Interviewer: The target is a PD-(D/E)XK endonuclease-like domain-containing protein from a Candidatus Woesearchaeota archaeon.

Target sequence: MVGQQSEARLVNRWLAKFHRTDPQWTRVRLGQVANHKEAKMYSVILRWADAVFLHDGKIHIVEGKLRPAPGAFGQLELYAELIKVTPEFSQYKSWHVVQILLTPIVDLNMVEQAKKKGILYEVFNDF

Starting nanobody, numbered sequentially along the chain: QVQLVESGGGLVQAGGSLRLSCAVSGRTSDIYAVGWFRQAPGKEREFVATIRWSDGRTLYADSVKGRFTISRDTAKNMVFLQMNSLKIEDTALYYCAVTVVPVSGPYRRESLFVYWGQGTQVTVSS

Co-folded model of the target and the binder:
């Protein structure tokens, strides 16, 4: 509850300060829309990224965490795949995807894991 | 994986000058910024100055602006703090520190710095 509002503030303040002029969306639904009579892997399951923004011909997926946890990397890896099949972003499906873990703290173990996974570990603590 | 060794501390009279050095070794390719922090007796450790490694951009605490100059030598992995017009309130243990992650915004909060030296004492007498 309070932590989720604080994570939204983290992401929104960061976007406003550093990406104000970039096309951006927050609380972004990702994945295919469940509209088939037959069961599909993605039907009825909704996934939400904290933010998506466009910059320098790349699509950036942002997950904000007050405290980095291992699950954040799984979320970002999944979202990078789901955005390619998200109808609202179909015009960008061939764009390079940048995955960003945004956090106010430095956790050295998570920094090393982010490097290993090709995920940008970005620190912002002025919110 | 990054080691820091400070030197150059000592006793100096008010109005005098002192130059601190910080030798950085280990995985120096991971450096994003190097900073100086200080802790006076009975006080919390506070930001003094930082220098961003990639471009040399500096940031200073208001209390030292105009008197202290941070600089770097990237070829030797050295960082320096030239301290001029020293005041009694500059008396403190001075620490060199490194951050190894990109930071959106200023490199001033001590929680951003994960590798620290042992500190070098600066004492300013009247």
């Amino acid at each position: 509850m309070v932590g989720q509002q604080s994570e939204a503030r983290l992401v929104n303040r960061w976007l406003a300060k550093f990406h104000r002029t970039d096309p951006q969306w927050t609380r972004v639904r990702l994945g295919q829309v469940a509209n088939h009579k037959e069961a599909k892997m993605y039907s009825v399951i909704l996934r939400w990224a904290d933010a998506v923004f466009l910059h320098d011909g790349k699509i950036h997926i942002v997950e904000g965490k007050l405290r980095p946890a291992p699950g954040a990397f799984g979320q970002l890896e999944l979202y990078a795949e789901l955005i390619k099949v998200t109808p609202e972003f179909s015009q960008y499906k061939s764009w390079h995807v940048v995955q960003i873990l945004l956090t106010p703290i430095v956790d050295l173990n998570m920094v090393e894991q982010a490097k290993k996974k090709g995920i940008l570990y970005e620190v912002f603590n002025d919110f | 994986q990054v080691q820091l060794v400070e030197s150059g501390g000592g006793l100096v009279q008010a109005g005098g000058s002192l130059r601190l050095s910080c030798a950085v070794s280990g995985r120096t390719s991971d450096i994003y910024a190097v900073g100086w922090f200080r802790q006076a007796p009975g006080k919390e450790r506070e930001f003094v100055a930082t220098i961003r490694w990639s471009d040399g951009r500096t940031l200073y605490a208001d209390s030292v602006k105009g008197r202290f100059t941070i600089s770097r030598d990237t070829a030797k992995n050295m960082v320096f703090l030239q301290m001029n017009s020293l005041k009694i309130e500059d008396t403190a243990l001075y620490y060199c520190a490194v951050t190894v992650v990109p930071v959106s915004g200023p490199y001033r909060r001590e929680s951003l710095f994960v590798y620290w030296g042992q500190g070098t004492q600066v004492t300013v007498s009247s």

Designer: Every structure and binding outcome here is a computed prediction, and none comes from an experiment.

Interviewer: Does the first trial, V114G in the binder's CDR3, sacrifice binding strength?

Designer: Yes, predicted strength drops. Glycine removes a hydrophobic side chain and loosens the backbone, but neither version settles into a reliable pose, so the cause is uncertain. The starting sequence remains the template, the best design so far.

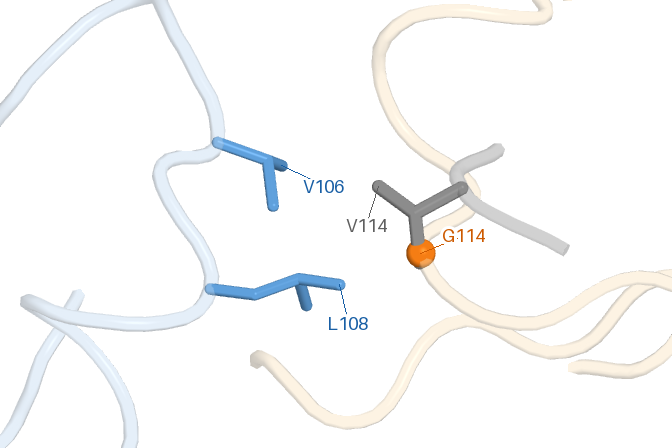
V114G near target V106 and L108, with the old side chain gray, the new one orange and target residues blue. Here and below, any dashes link polar atoms that lie close in one sampled model; the text counts only contacts that most of the models share.

Interviewer: Is R109L, also in CDR3, worth synthesizing if my goal is tighter binding?

Designer: Probably not; predicted binding looks unchanged. It trades a positive charge for a hydrophobic group, with no trustworthy placement on the target either way. The template keeps R109.

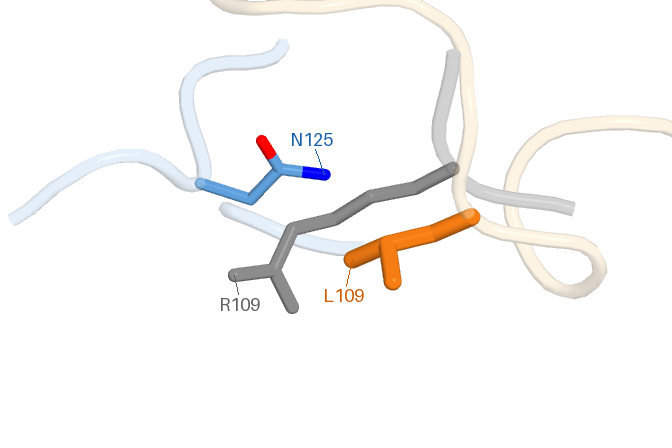
R109L with target N125.

Interviewer: Should L112M, further along that loop, be considered a gain-of-binding variant?

Designer: No, it is predicted to be about neutral. The leucine version has no dependable pose, and methionine only grazes target V106 and N125. Exchanging one greasy side chain for another seems to add little, so leucine stays.

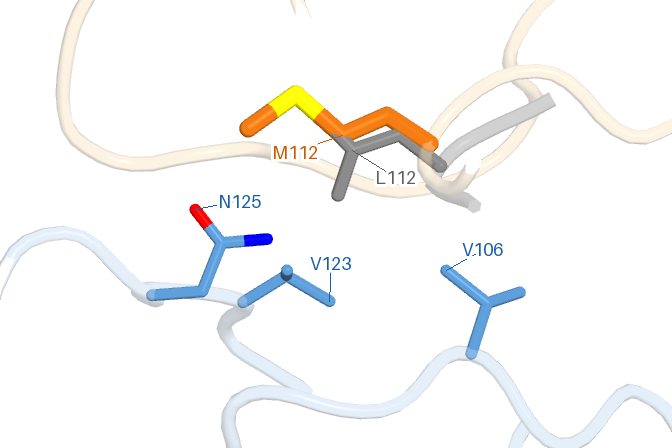
L112M with target V106, V123 and N125.

Interviewer: Does S104I in CDR3 cost binding strength?

Designer: Yes, the computed binding is weaker. A small hydroxyl side chain gives way to a bulky, branched one, but both poses are too uncertain to say why that hurts. We keep serine.

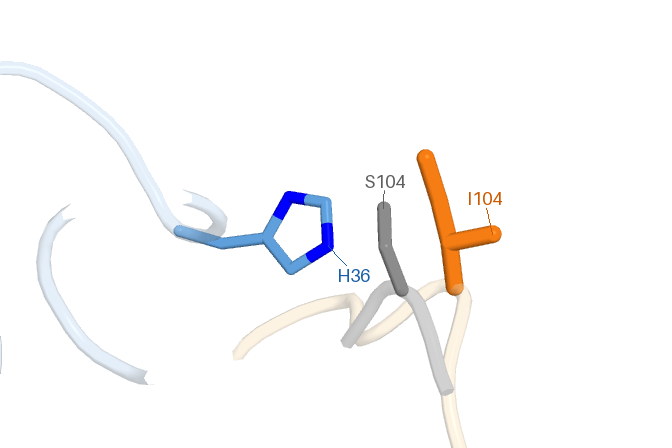
S104I with target H36, the old binder laid onto the new pose.

Interviewer: Would its neighbor V103I be worth making?

Designer: No, it is expected to bind worse. Isoleucine adds just one carbon, and without a credible pose for either version, contacts can't explain the loss. Valine stays.

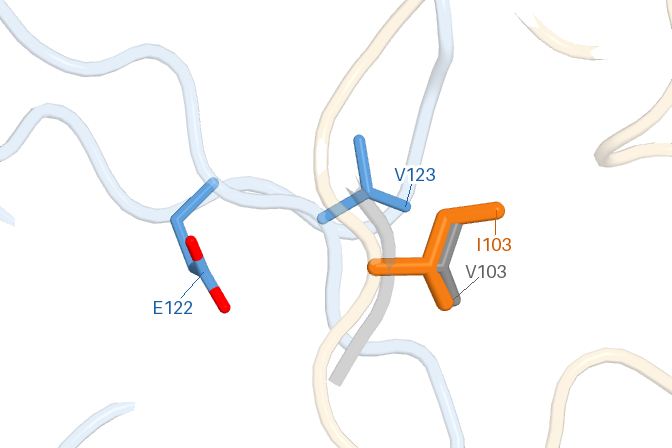
V103I with target E122 and V123.

Interviewer: Does G105A, in the same stretch, count as a gain?

Designer: No, it loses predicted binding. Alanine restricts backbone shapes that glycine allows, which might matter in a loop, though neither version docks convincingly. The template is unchanged.

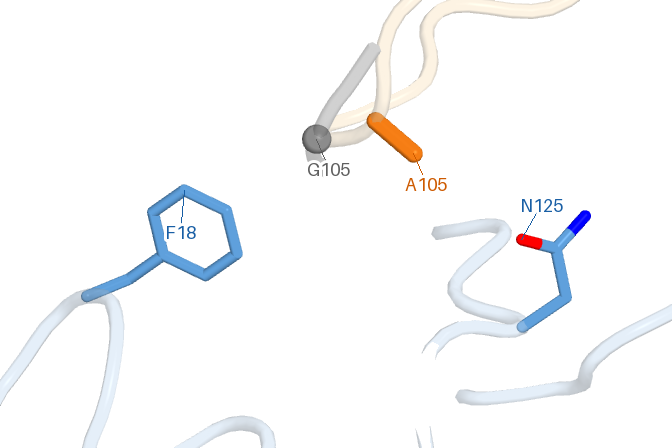
G105A with target F18 and N125.

Interviewer: Does S29L in CDR1 sacrifice strength?

Designer: No, predicted strength improves. The serine version has no reliable pose, and the leucine makes no consistent contact with the target, so any benefit may be indirect, perhaps through the loop's shape. S29L joins the template.

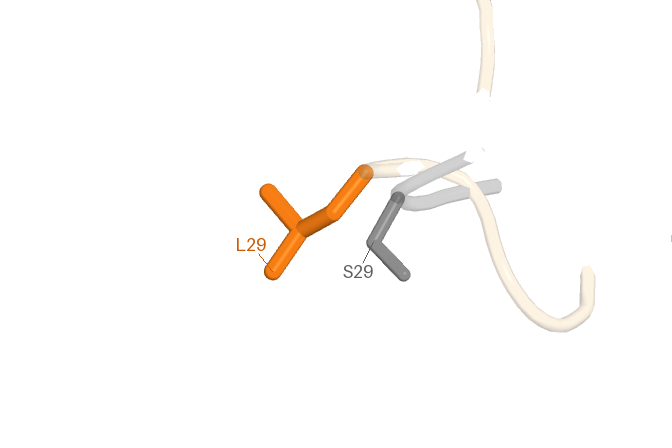
S29L, with no target residue close enough to be drawn.

Interviewer: On that template, is L112N in CDR3 worth synthesizing?

Designer: Yes, it is predicted to bind far better. Leucine only brushes target V106, V123 and N125, whereas asparagine hydrogen-bonds to N125. The binder's R109 also gains a salt bridge with target D126. I infer that an amide suits this polar end of the target and helps seat the loop. L112N is carried forward.

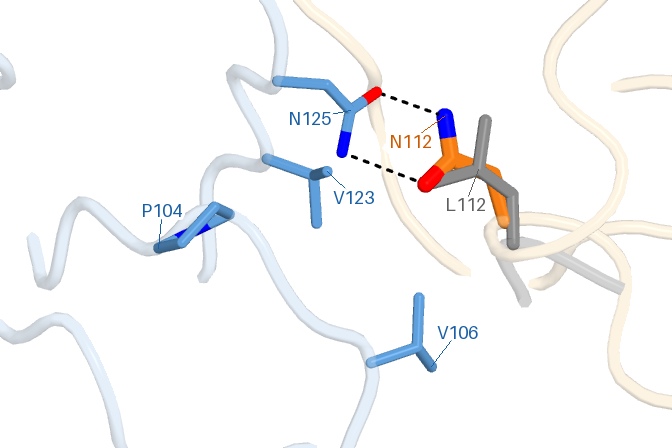
L112N with target P104, V106, V123 and N125.

Interviewer: Should N112I then be considered a gain-of-binding variant?

Designer: No, it loses a great deal of predicted binding. Isoleucine's side chain cannot make the hydrogen bond to target N125, and it only skims that residue, V106 and V123. Those valines apparently offer little packing in return. Asparagine stays.

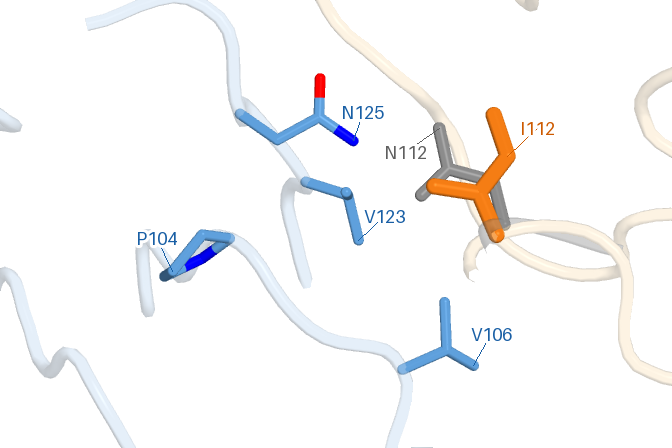
N112I with target P104, V106, V123 and N125.

Interviewer: Does R27S in CDR1 give up binding strength?

Designer: No, predicted strength is roughly preserved. Arginine forms a salt bridge with target E112 but also sits near the positive K115 on the same helix. Serine has no lasting contact, so losing an attraction and a repulsion together may cancel out. The template retains R27.

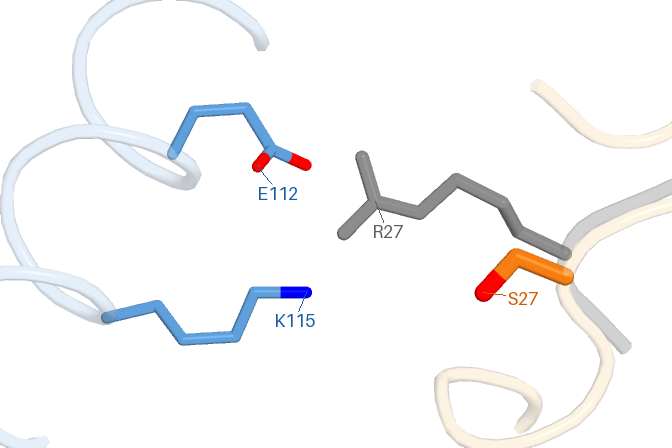
R27S with target E112 and K115.

Interviewer: Is P102R in CDR3 worth making for tighter binding?

Designer: Yes, the predictions favor it. Proline rests against target Y121 and E122 and makes a backbone hydrogen bond with V123. Arginine gives up the Y121 contact but keeps that bond, still lies against E122 and adds a salt bridge to it. The binder's R27 also no longer crowds target K115. The new charge pair plausibly explains the gain, and P102R enters the template.

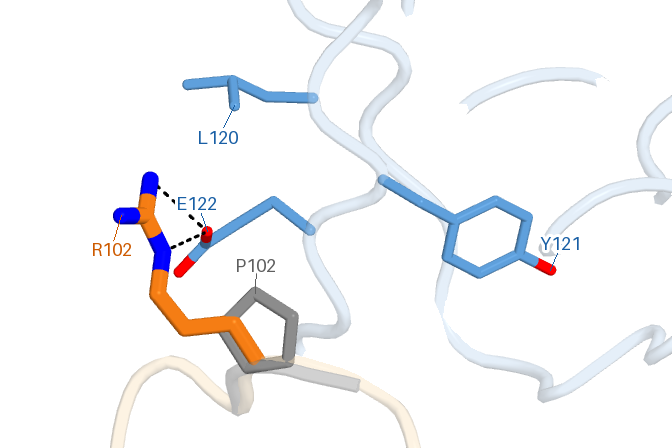
P102R with target L120, Y121 and E122.

Interviewer: With that arginine in place, is the reversion N112L a gain?

Designer: No, computed binding falls sharply. The hydrogen bond to target N125 gives way to glancing contacts with V106, V123 and N125. Binder R109 loses its salt bridge with target D126, and binder Y115 comes off target L108. In CDR1, R27 and D30 end up near like charges, target K115 and E112 respectively. That suggests asparagine helps position the wider interface, and we keep it.

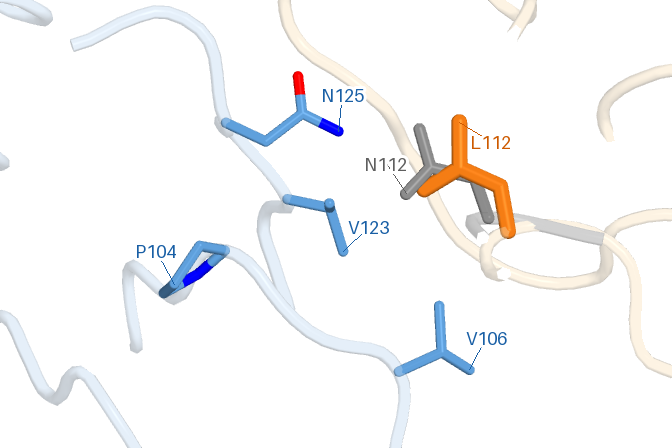
N112L with target P104, V106, V123 and N125.

Interviewer: Does S111Y, next door in CDR3, sacrifice strength?

Designer: Yes, modelled binding weakens. Serine hardly reaches target V106. Tyrosine leans on target N125, but the binder's R109 loses its own packing there, and the same two like-charge pairings appear in CDR1. The ring may displace a more useful contact, so serine stays.

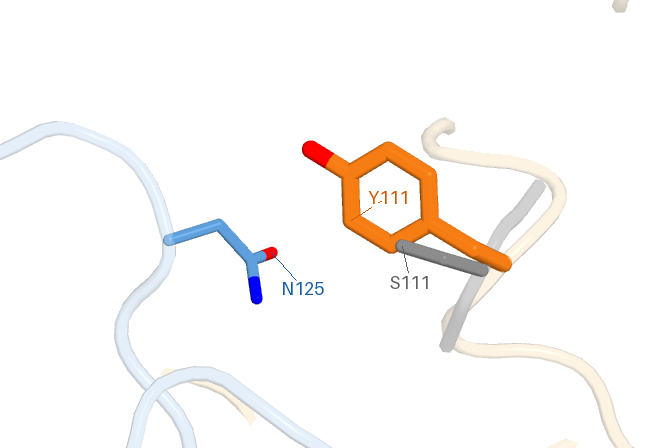
S111Y with target N125.

Interviewer: Is S104M in CDR3 worth synthesizing?

Designer: No, it is predicted to bind worse. Serine hydrogen-bonds to target W14 and E122 while nestling against F18 and F124. Methionine touches all four plus V123 and keeps the backbone bond to V123, but both of those other hydrogen bonds vanish. Binder R102 also stops packing on E122. With isoleucine faring worse earlier too, this site seems to prefer a small polar residue despite its aromatic surroundings. We keep S104.

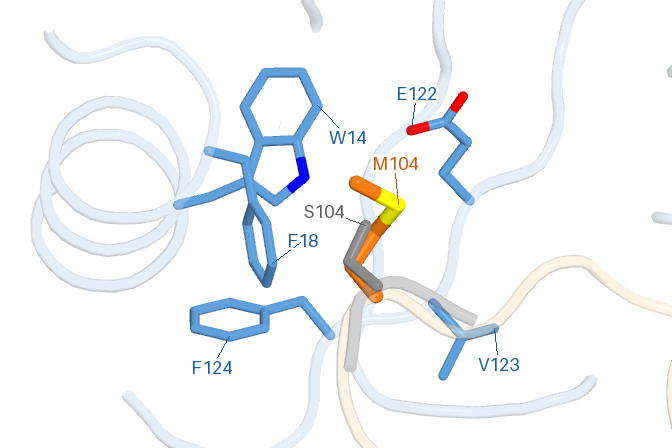
S104M with target W14, F18, E122, V123 and F124.

Interviewer: Should N112M be considered a gain-of-binding variant?

Designer: No, the predicted loss is large. Methionine grazes target V106 and N125 without the hydrogen bond. The bridge from binder R109 to target D126 goes, binder V101 leaves target Y121, and the CDR1 like-charge pairings appear again. Flexibility evidently doesn't make up for the missing amide, so asparagine stays.

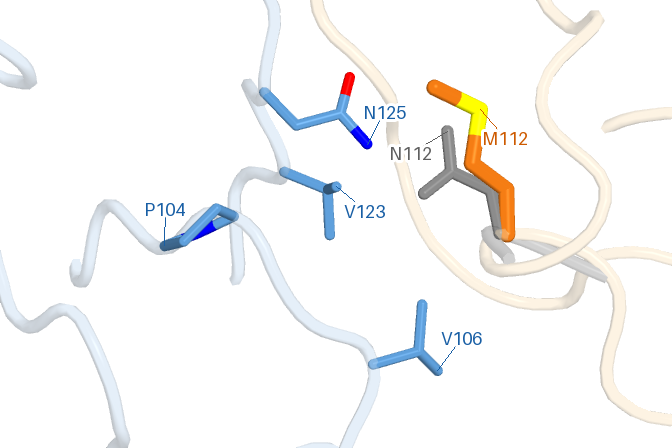
N112M with target P104, V106, V123 and N125.

Interviewer: Which design is best overall?

Designer: The template carrying S29L, P102R and L112N. It is predicted to bind far better than the start, and its modelled interface is confident.

Final sequence: QVQLVESGGGLVQAGGSLRLSCAVSGRTLDIYAVGWFRQAPGKEREFVATIRWSDGRTLYADSVKGRFTISRDTAKNMVFLQMNSLKIEDTALYYCAVTVVRVSGPYRRESNFVYWGQGTQVTVSS

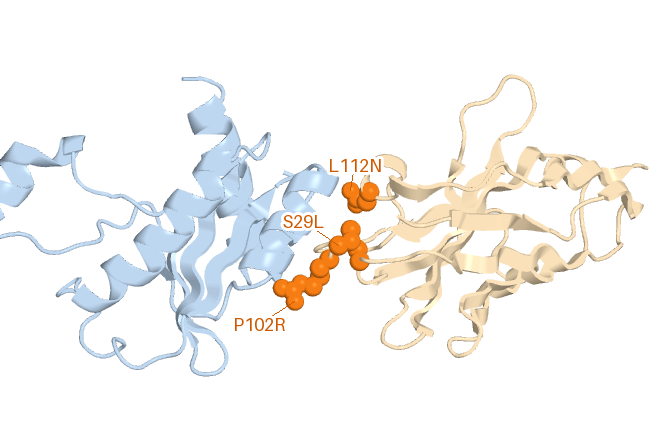
The whole final complex, with the target pale blue, the binder pale orange and side chains that differ from the start as orange spheres.

Interviewer: What does this target want from a binder?

Designer: The predictions favor a CDR3 lying along the target's last strand, with the backbones of binder R102 and S104 hydrogen-bonded to target V123. Position 102 favors a positive side chain facing target E122, and 104 a small hydroxyl reaching W14 and E122. Position 112 shows the strongest preference, for an asparagine that bonds to target N125. Nearby, binder R109 pairs with target D126, though replacing it made little difference before the pose was established.

Hydrophobic contact comes from binder V101 on target V106, V111, Y121 and V123, and from binder V103 on V123. Binder V114 covers target V106 and L108, with Y115 also on L108. In CDR1, L29 now rests on target E112, and D30 pairs with K115.

The predictions argue against hydrophobic replacements at binder 104 and 112, an aromatic ring at 111, and poses that bring CDR1 near like charges. With less structural evidence, they also favor leaving V103, G105 and V114 as they are.